Student: The target is the endospore appendages core domain-containing protein from Bacillus.

Target sequence: MTISNLTCCSYKKIVQDRICTAWSITGGEIGVQTIYSNNFSKNITASGFIKYQIGTNEITVDFFQGTTVIDSITLQPQSSGTFTVKGFTHIQIVTATGLHQGEFCMTLSYPLQ

Starting minibinder: SALRREVRELVRFLRRLGARDVRVRERRDDGRRLVRISGRARAPGPNGPLEYRHSFLLIVPDDDDDDDDPPFPLPQIMNNFALLLFNLQ

Predicted structure:
Amino acid sequence: MTISNLTCCSYKKIVQDRICTAWSITGGEIGVQTIYSNNFSKNITASGFIKYQIGTNEITVDFFQGTTVIDSITLQPQSSGTFTVKGFTHIQIVTATGLHQGEFCMTLSYPLQ
Amino acid sequence: SALRREVRELVRFLRRLGARDVRVRERRDDGRRLVRISGRARAPGPNGPLEYRHSFLLIVPDDDDDDDDPPFPLPQIMNNFALLLFNLQ
């Protein structure tokens, strides 16, 4: 009955931050770009997509918690992937040598305590 | 009001980063106030200028005049975004 509309008594303050932008990496032997670093001590949820548009080798998108990779996406040229990740400290794109380009959009949901 | 101050702070932040077409849209929806602050900007990038689109969405209950509510963590959000832009350069 009120399943989709449990809104009257469950609302809390919400803040979301959405960014969309291009990414471009020219690797030496490899390329590494941090596309987000989490300075917030609380759990942040990131969801979105990454598109790999220009390049010849596969790329990897790594989600770190400290020094540990907690999730990873591998993309071939001309492909895309989606993600939902919690509890990460930073997100990196890792490439081979040469030029790699694409786009990403992500939404960050911040807890308020 | 705390919400108006927070919105002004986010608008100022986007403009400080060089954003154009900064827009504030507010609507009410079933006992909530929804405020979206958006903008577009270009930043230096390793292969020429990068265009980015950015928006904040703030949602508060209509009756949120209680000082007990924690503030939005704006300094942390803004710092994380500024660091992202730095890393893209």

All structures and effects on binding discussed here are computed predictions, with no laboratory measurement behind them.

What does p.Ile59Trp + p.Asn79Leu + p.Phe81Tyr do to the binder?

Tutor: It is expected to hurt badly. Originally, binder Ile59 pairs backbones with target Ile14 and rests against it, Phe81 meets target Ile19, and Asn79 only grazes target Asn39. The mutant cannot be placed reliably on the target, and no single swap can be blamed.

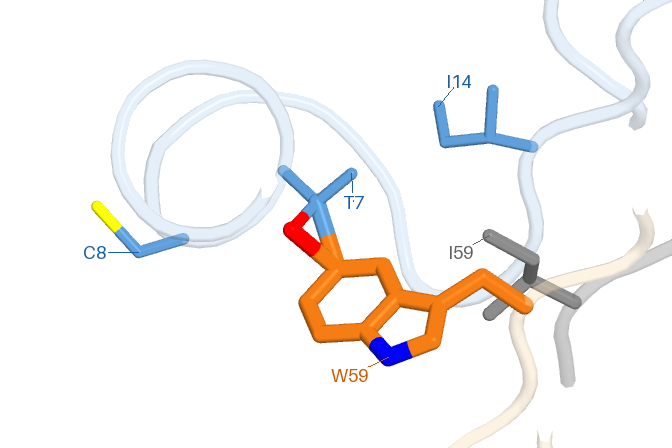
The p.Ile59Trp swap with target Thr7, Cys8 and Ile14, showing the old side chain in gray, the new in orange and target residues in blue. In every panel, a dashed line is a polar contact in that particular model; the text goes by what most predictions agree on, which may be fewer bonds.

Student: What about p.Arg32Gln + p.Asn80Thr?

Tutor: The modelled interaction gets weaker. Binder position 32 lets go of target Tyr11. On the binder's second helix, Asn80 hydrogen-bonds to target Tyr36 and the Asn39 backbone, whereas threonine just leans on target Phe40 and Tyr110. Either loss could matter.

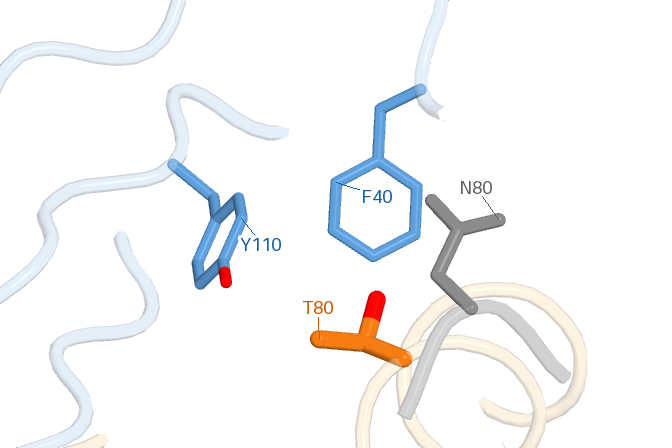
The p.Asn80Thr swap with target Phe40 and Tyr110, the old binder overlaid on the new pose.

Student: And p.His54Arg + p.Phe81Tyr?

Tutor: The predicted effect is strongly negative. Binder His54 hydrogen-bonds to target Asp17 and joins Phe81 in covering target Ile19. With both replaced, no dependable complex emerges. Tyrosine at 81 now features in two such mutants, perhaps because its hydroxyl suits a greasy contact poorly, but neither isolates it.

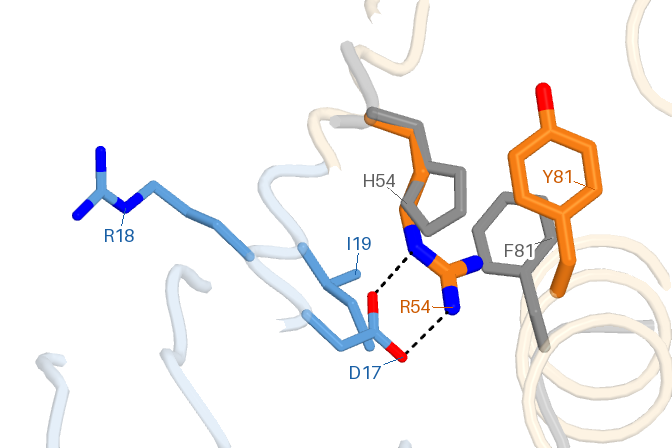
The swaps p.His54Arg + p.Phe81Tyr with target Asp17, Arg18 and Ile19.

Student: How does p.Phe56Tyr + p.Leu57Tyr + p.Ile77Met fare?

Tutor: It is predicted to be very damaging. In the starting binder, Phe56 lies against target Asp17, Leu57 pairs backbones with target Gln16, and Ile77 touches target Val15, Asp17 and Tyr110. The swaps alter strand and helix together, and the resulting placement is too uncertain to show a cause.

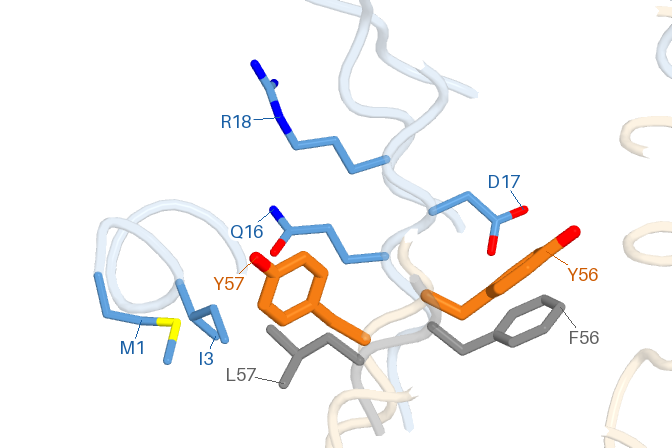
The swaps p.Phe56Tyr + p.Leu57Tyr with target Gln16, Asp17 and Arg18.

Student: What happens with p.Arg53Trp + p.Pro70Ile?

Tutor: It is expected to hurt greatly. Binder Arg53 pairs backbones with target Cys20, while the Pro70 backbone hydrogen-bonds to target Lys13. A bulky ring on the strand or a less rigid loop might upset this, but the mutant gives no trustworthy arrangement to inspect.

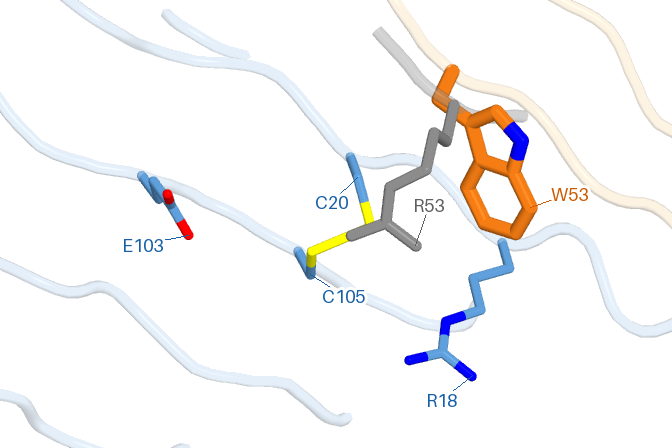
The p.Arg53Trp swap with target Arg18, Cys20, Glu103 and Cys105.

Student: What does p.Asn80Arg do alone?

Tutor: The modelled interaction gets much weaker. Arginine gives up the hydrogen bonds to target Tyr36 and Asn39 and lies against Tyr110 instead. The binder shifts, and its Ile59 and Phe72 lose their packing against target Ile14. This site seems to prefer a short amide to a long, charged side chain.

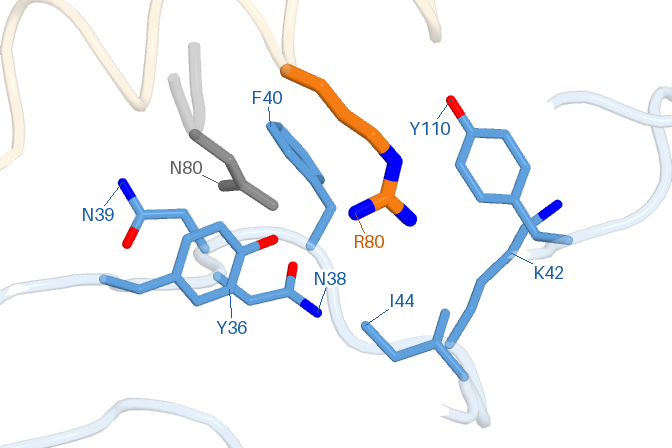
The p.Asn80Arg swap with target Tyr36, Asn38, Asn39 and Tyr110.

Student: And p.Asp69Glu?

Tutor: It is predicted to be tolerated, without a gain, so the starting design remains the current lead. Either acid in this binder loop sits against target Lys13, suggesting that the extra length matters little.

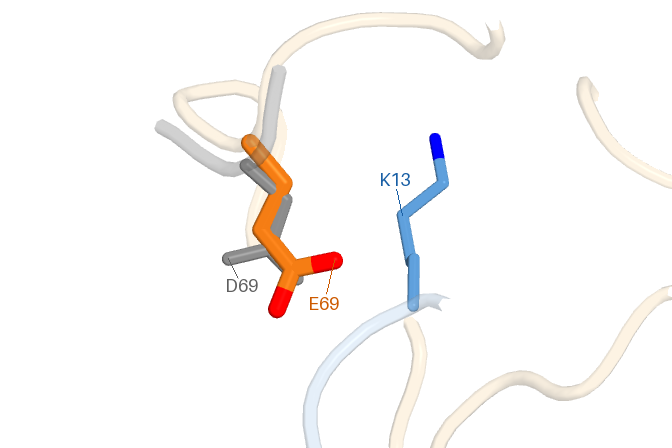
The p.Asp69Glu swap with target Lys13.

Student: What comes of p.Ile59Val + p.Gln76Glu?

Tutor: The predicted effect is positive, and this mutant becomes the current lead. Binder Val59, smaller but still well suited to a strand, keeps the pairing and packing with target Ile14. Glu76 retains the contact with target Phe40 and also reaches target Tyr110, which gains packing from binder Pro73 and a hydrogen bond from binder Asn80. That may explain the gain, though neither swap can take sole credit.

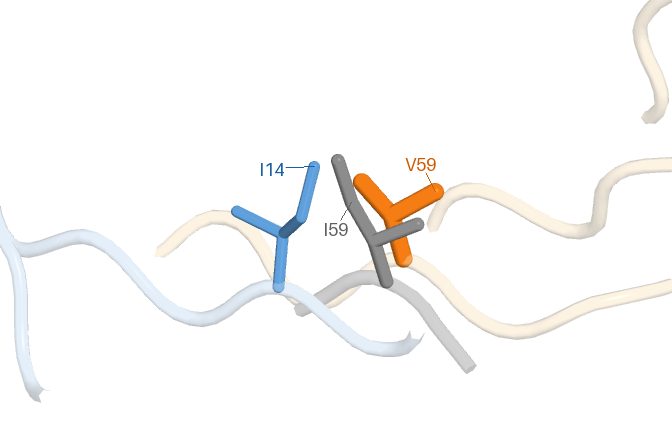
The p.Ile59Val swap with target Ile14.

Student: How about p.Asn47Asp?

Tutor: It is expected to help, and is carried forward. In the current lead, binder Asn47 only hydrogen-bonds to the backbone of target Ser24. Aspartate nestles along target Ser24, Ile25 and Thr26, bonding to Ser24 and to both the side chain and backbone of Thr26. A carboxylate readily accepts hydrogen bonds from hydroxyls and backbone amides, which probably outweighs binder Arg53 losing its packing against target Cys20.

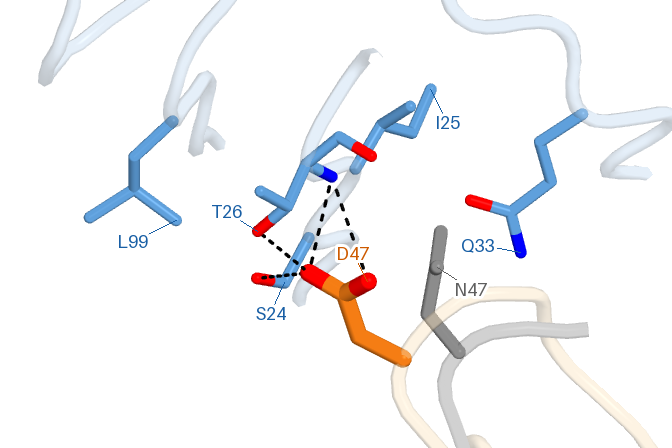
The p.Asn47Asp swap with target Ser24, Ile25 and Thr26.

Student: What about p.Pro46Thr + p.Leu83Gln?

Tutor: The pair is predicted to be highly damaging. Binder Pro46 rests on target Ile25 and Gln33, and Leu83 on target Asn38 and Asn39, but their polar replacements hardly reach the surface. Neighbouring binder Asp47 also loses much of its hold on target Ile25 and Thr26, so part of the cost may be indirect.

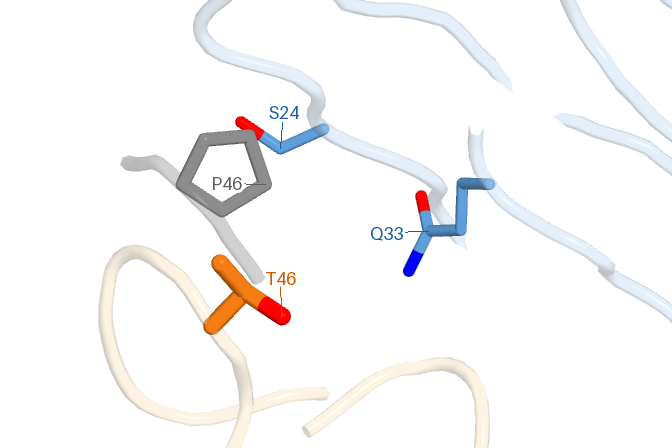
The p.Pro46Thr swap with target Ser24 and Gln33, the old binder overlaid on the new pose.

Student: And p.Ser55Asn + p.Phe56His + p.Gln89Phe?

Tutor: The modelled interaction gets far weaker. Binder position 55 still pairs backbones with target Arg18, His56 gains a hydrogen bond to target Asp17, and Phe89 finds target Ile35. Yet the binder moves, and its Pro46 and Asp47 come away from target Ile25. New local contacts apparently do not make up for the disturbance elsewhere.

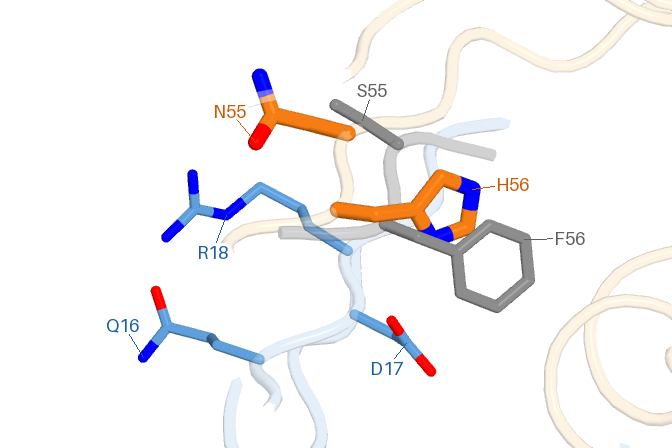
The swaps p.Ser55Asn + p.Phe56His with target Gln16, Asp17 and Arg18.

Student: What does p.Leu50Met + p.Phe72Met + p.Asn80Gln do?

Tutor: Its predicted effect is sharply negative. Binder Met50 gains packing against target Thr21 and Ile35, but Met72 loses the aromatic ring's contacts with target Lys13, Val15 and Leu112. Binder Gln80, just one carbon longer than asparagine, drops the hydrogen bonds to target Asn39 and Tyr110. The binder also slides, with its Leu57 now pairing with target Val15, which suggests a strand out of register.

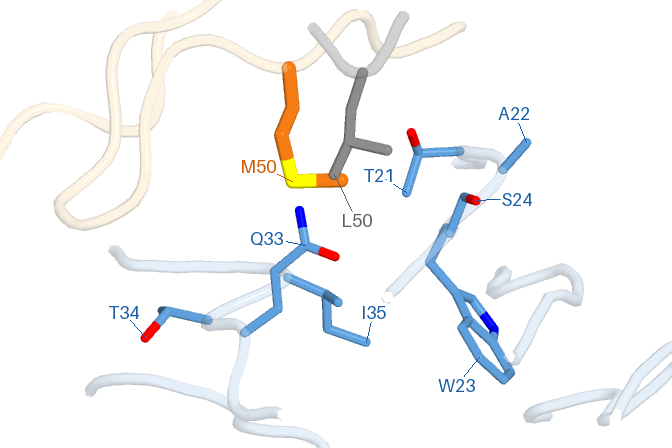
The p.Leu50Met swap with target Thr21, Trp23, Gln33 and Ile35.

Student: How does p.Val59Ile + p.Val60Ser + p.Leu84Arg compare?

Tutor: It is expected to hurt severely, leaving no credible docking. In the current lead, Val60 lies against target Lys13 and Leu84 against target Tyr36. Since Ile59 merely restores the binder's starting residue, suspicion falls more on the two swaps that remove hydrophobic side chains, though that is an inference.

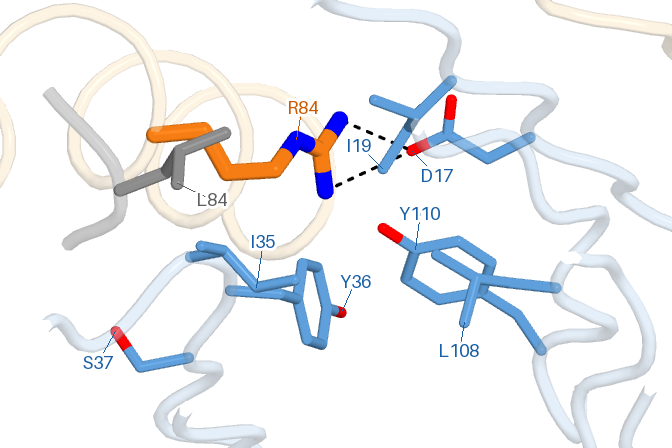
The p.Leu84Arg swap with target Ile19, Ile35, Tyr36 and Ser37.

Student: And p.Pro46Ala + p.Leu84Gln + p.Asn87Arg?

Tutor: This is predicted to be advantageous, and all three swaps enter the current lead. Binder Ala46 stays against target Ile25 while its backbone hydrogen-bonds to target Gln33. Gln84 keeps the contact with target Tyr36 and bonds to the target backbone at Ile35 and Ser37. Arg87 bonds to the backbone of target Thr34, a residue the asparagine only brushes. Supplying partners for exposed backbone groups is a plausible benefit, but the credit belongs to the set.

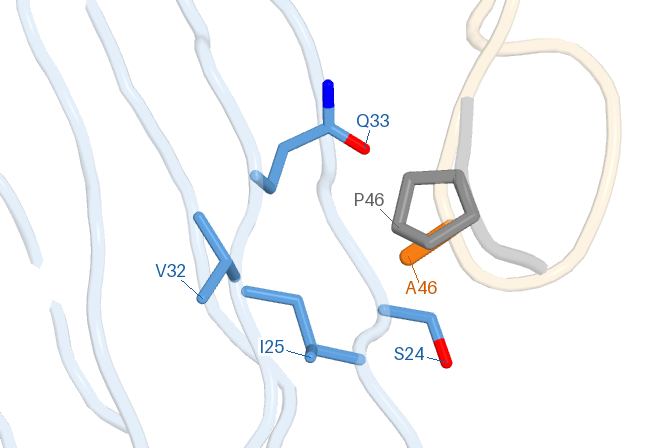
The p.Pro46Ala swap with target Ser24, Ile25, Val32 and Gln33.

Student: What happens with p.Phe56Tyr + p.Ile77Val?

Tutor: A large negative effect is predicted, with no reliable bound arrangement. Binder Phe56 normally meets target Asp17, and Ile77 meets target Val15 and Tyr110. Both mutants that change these two positions together fare poorly, hinting at a close fit without revealing which position is sensitive.

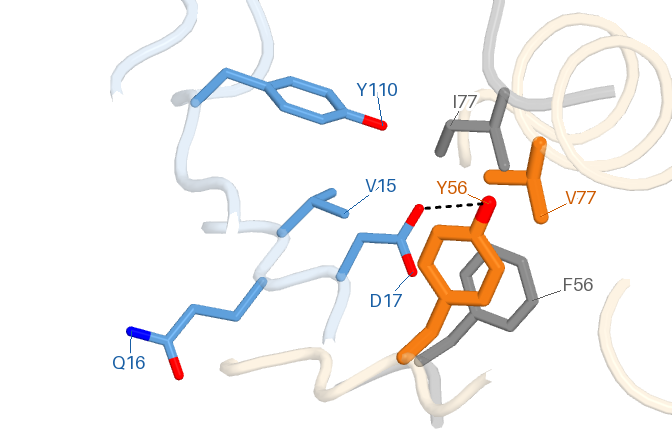
The swaps p.Phe56Tyr + p.Ile77Val with target Val15, Gln16, Asp17 and Tyr110.

Student: What about p.Ala46Ile?

Tutor: The modelled interaction gets weaker. Isoleucine touches target Gln33 but loses alanine's backbone hydrogen bond to it, along with the packing against target Ile25. Threonine here also loses Ile25, so side chains that branch near the backbone may fit this binder loop poorly.

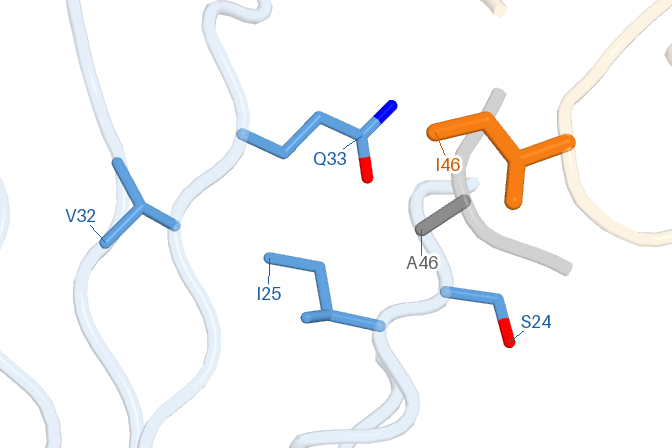
The p.Ala46Ile swap with target Ser24, Ile25, Val32 and Gln33.

Student: And p.Leu50Gln?

Tutor: The predicted effect is neutral, so leucine stays. Binder Leu50 lies against target Trp23 and Gln33. Glutamine keeps the Trp23 contact and hydrogen-bonds to target Thr21, Gln33 and the Ala22 backbone. Those bonds may only repay the cost of taking polar groups out of water.

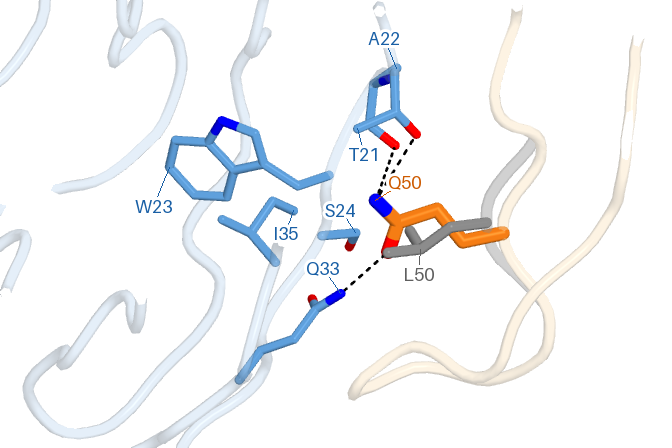
The p.Leu50Gln swap with target Thr21, Ala22, Trp23 and Gln33.

Student: How does p.Leu50Val + p.Arg87Asn fare?

Tutor: It is predicted to be tolerated, but does not displace the current lead. Binder Val50 trades target Trp23 and Gln33 for Thr21, while Asn87 gives up the bond to target Thr34. Unless the swaps offset each other, that arginine contact seems dispensable.

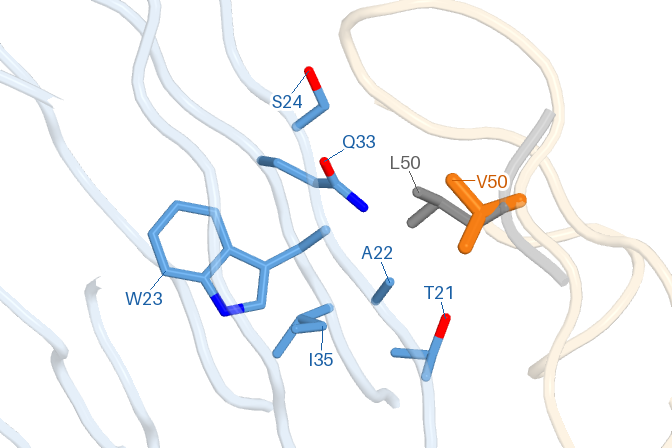
The p.Leu50Val swap with target Thr21, Trp23 and Gln33.

Student: What does p.Arg53Lys do?

Tutor: It is expected to hurt, so arginine stays. Both binder residues are positively charged and both pair backbones with target Cys20, so the contacts do not explain the difference.

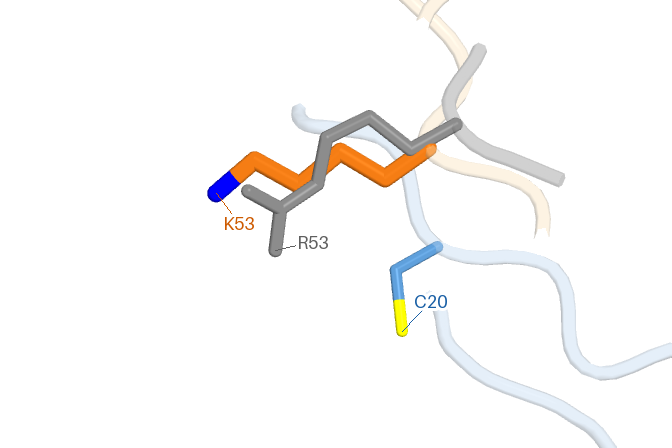
The p.Arg53Lys swap with target Cys20.

Student: Which design comes out best overall?

Tutor: The one carrying p.Pro46Ala + p.Asn47Asp + p.Ile59Val + p.Gln76Glu + p.Leu84Gln + p.Asn87Arg. Its predicted interaction is far better than the starting design's, and its interface is modelled with confidence.

Final minibinder: SALRREVRELVRFLRRLGARDVRVRERRDDGRRLVRISGRARAPGADGPLEYRHSFLLVVPDDDDDDDDPPFPLPEIMNNFALQLFRLQ

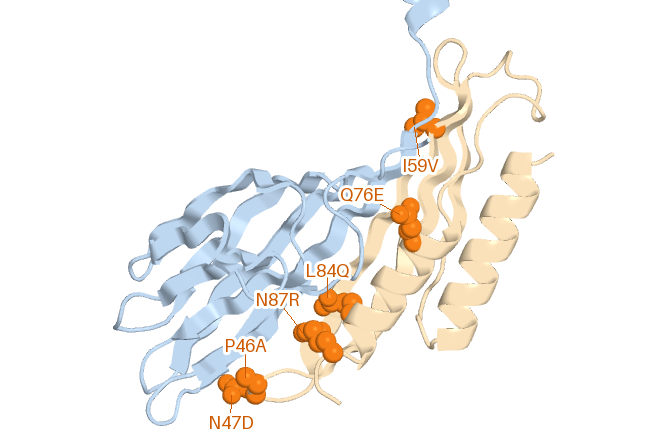
The whole final complex, with the target pale blue, the binder pale orange and side chains that differ from the start as orange spheres.

Student: So what does this target want from a binder?

Tutor: The predictions favor a strand whose residues 53, 55, 57 and 59 pair backbones with target Cys20, Arg18, Gln16 and Ile14, with arginine preferred to lysine at 53. Alongside, the best design keeps His54 and Phe56 at target Asp17, and hydrophobic Phe72, Pro73 and Ile77 over the patch formed by target Val15, Tyr110 and Leu112.

Single swaps give the clearest preferences in the binder: aspartate at 47 for target Ser24 and Thr26, small alanine over isoleucine at 46, and asparagine over arginine at 80. Val59, Glu76 and a backbone-bonding Gln84 are favored within combinations, while positions 50, 69 and probably 87 allow some variety.

The predictions argue against branching near the backbone at 46, longer side chains at 80, and combinations that add bulk along the pairing strand or rework the hydrophobic contacts beside it. Extra hydrogen bonds alone do not ensure a predicted gain, especially when the binder shifts out of place.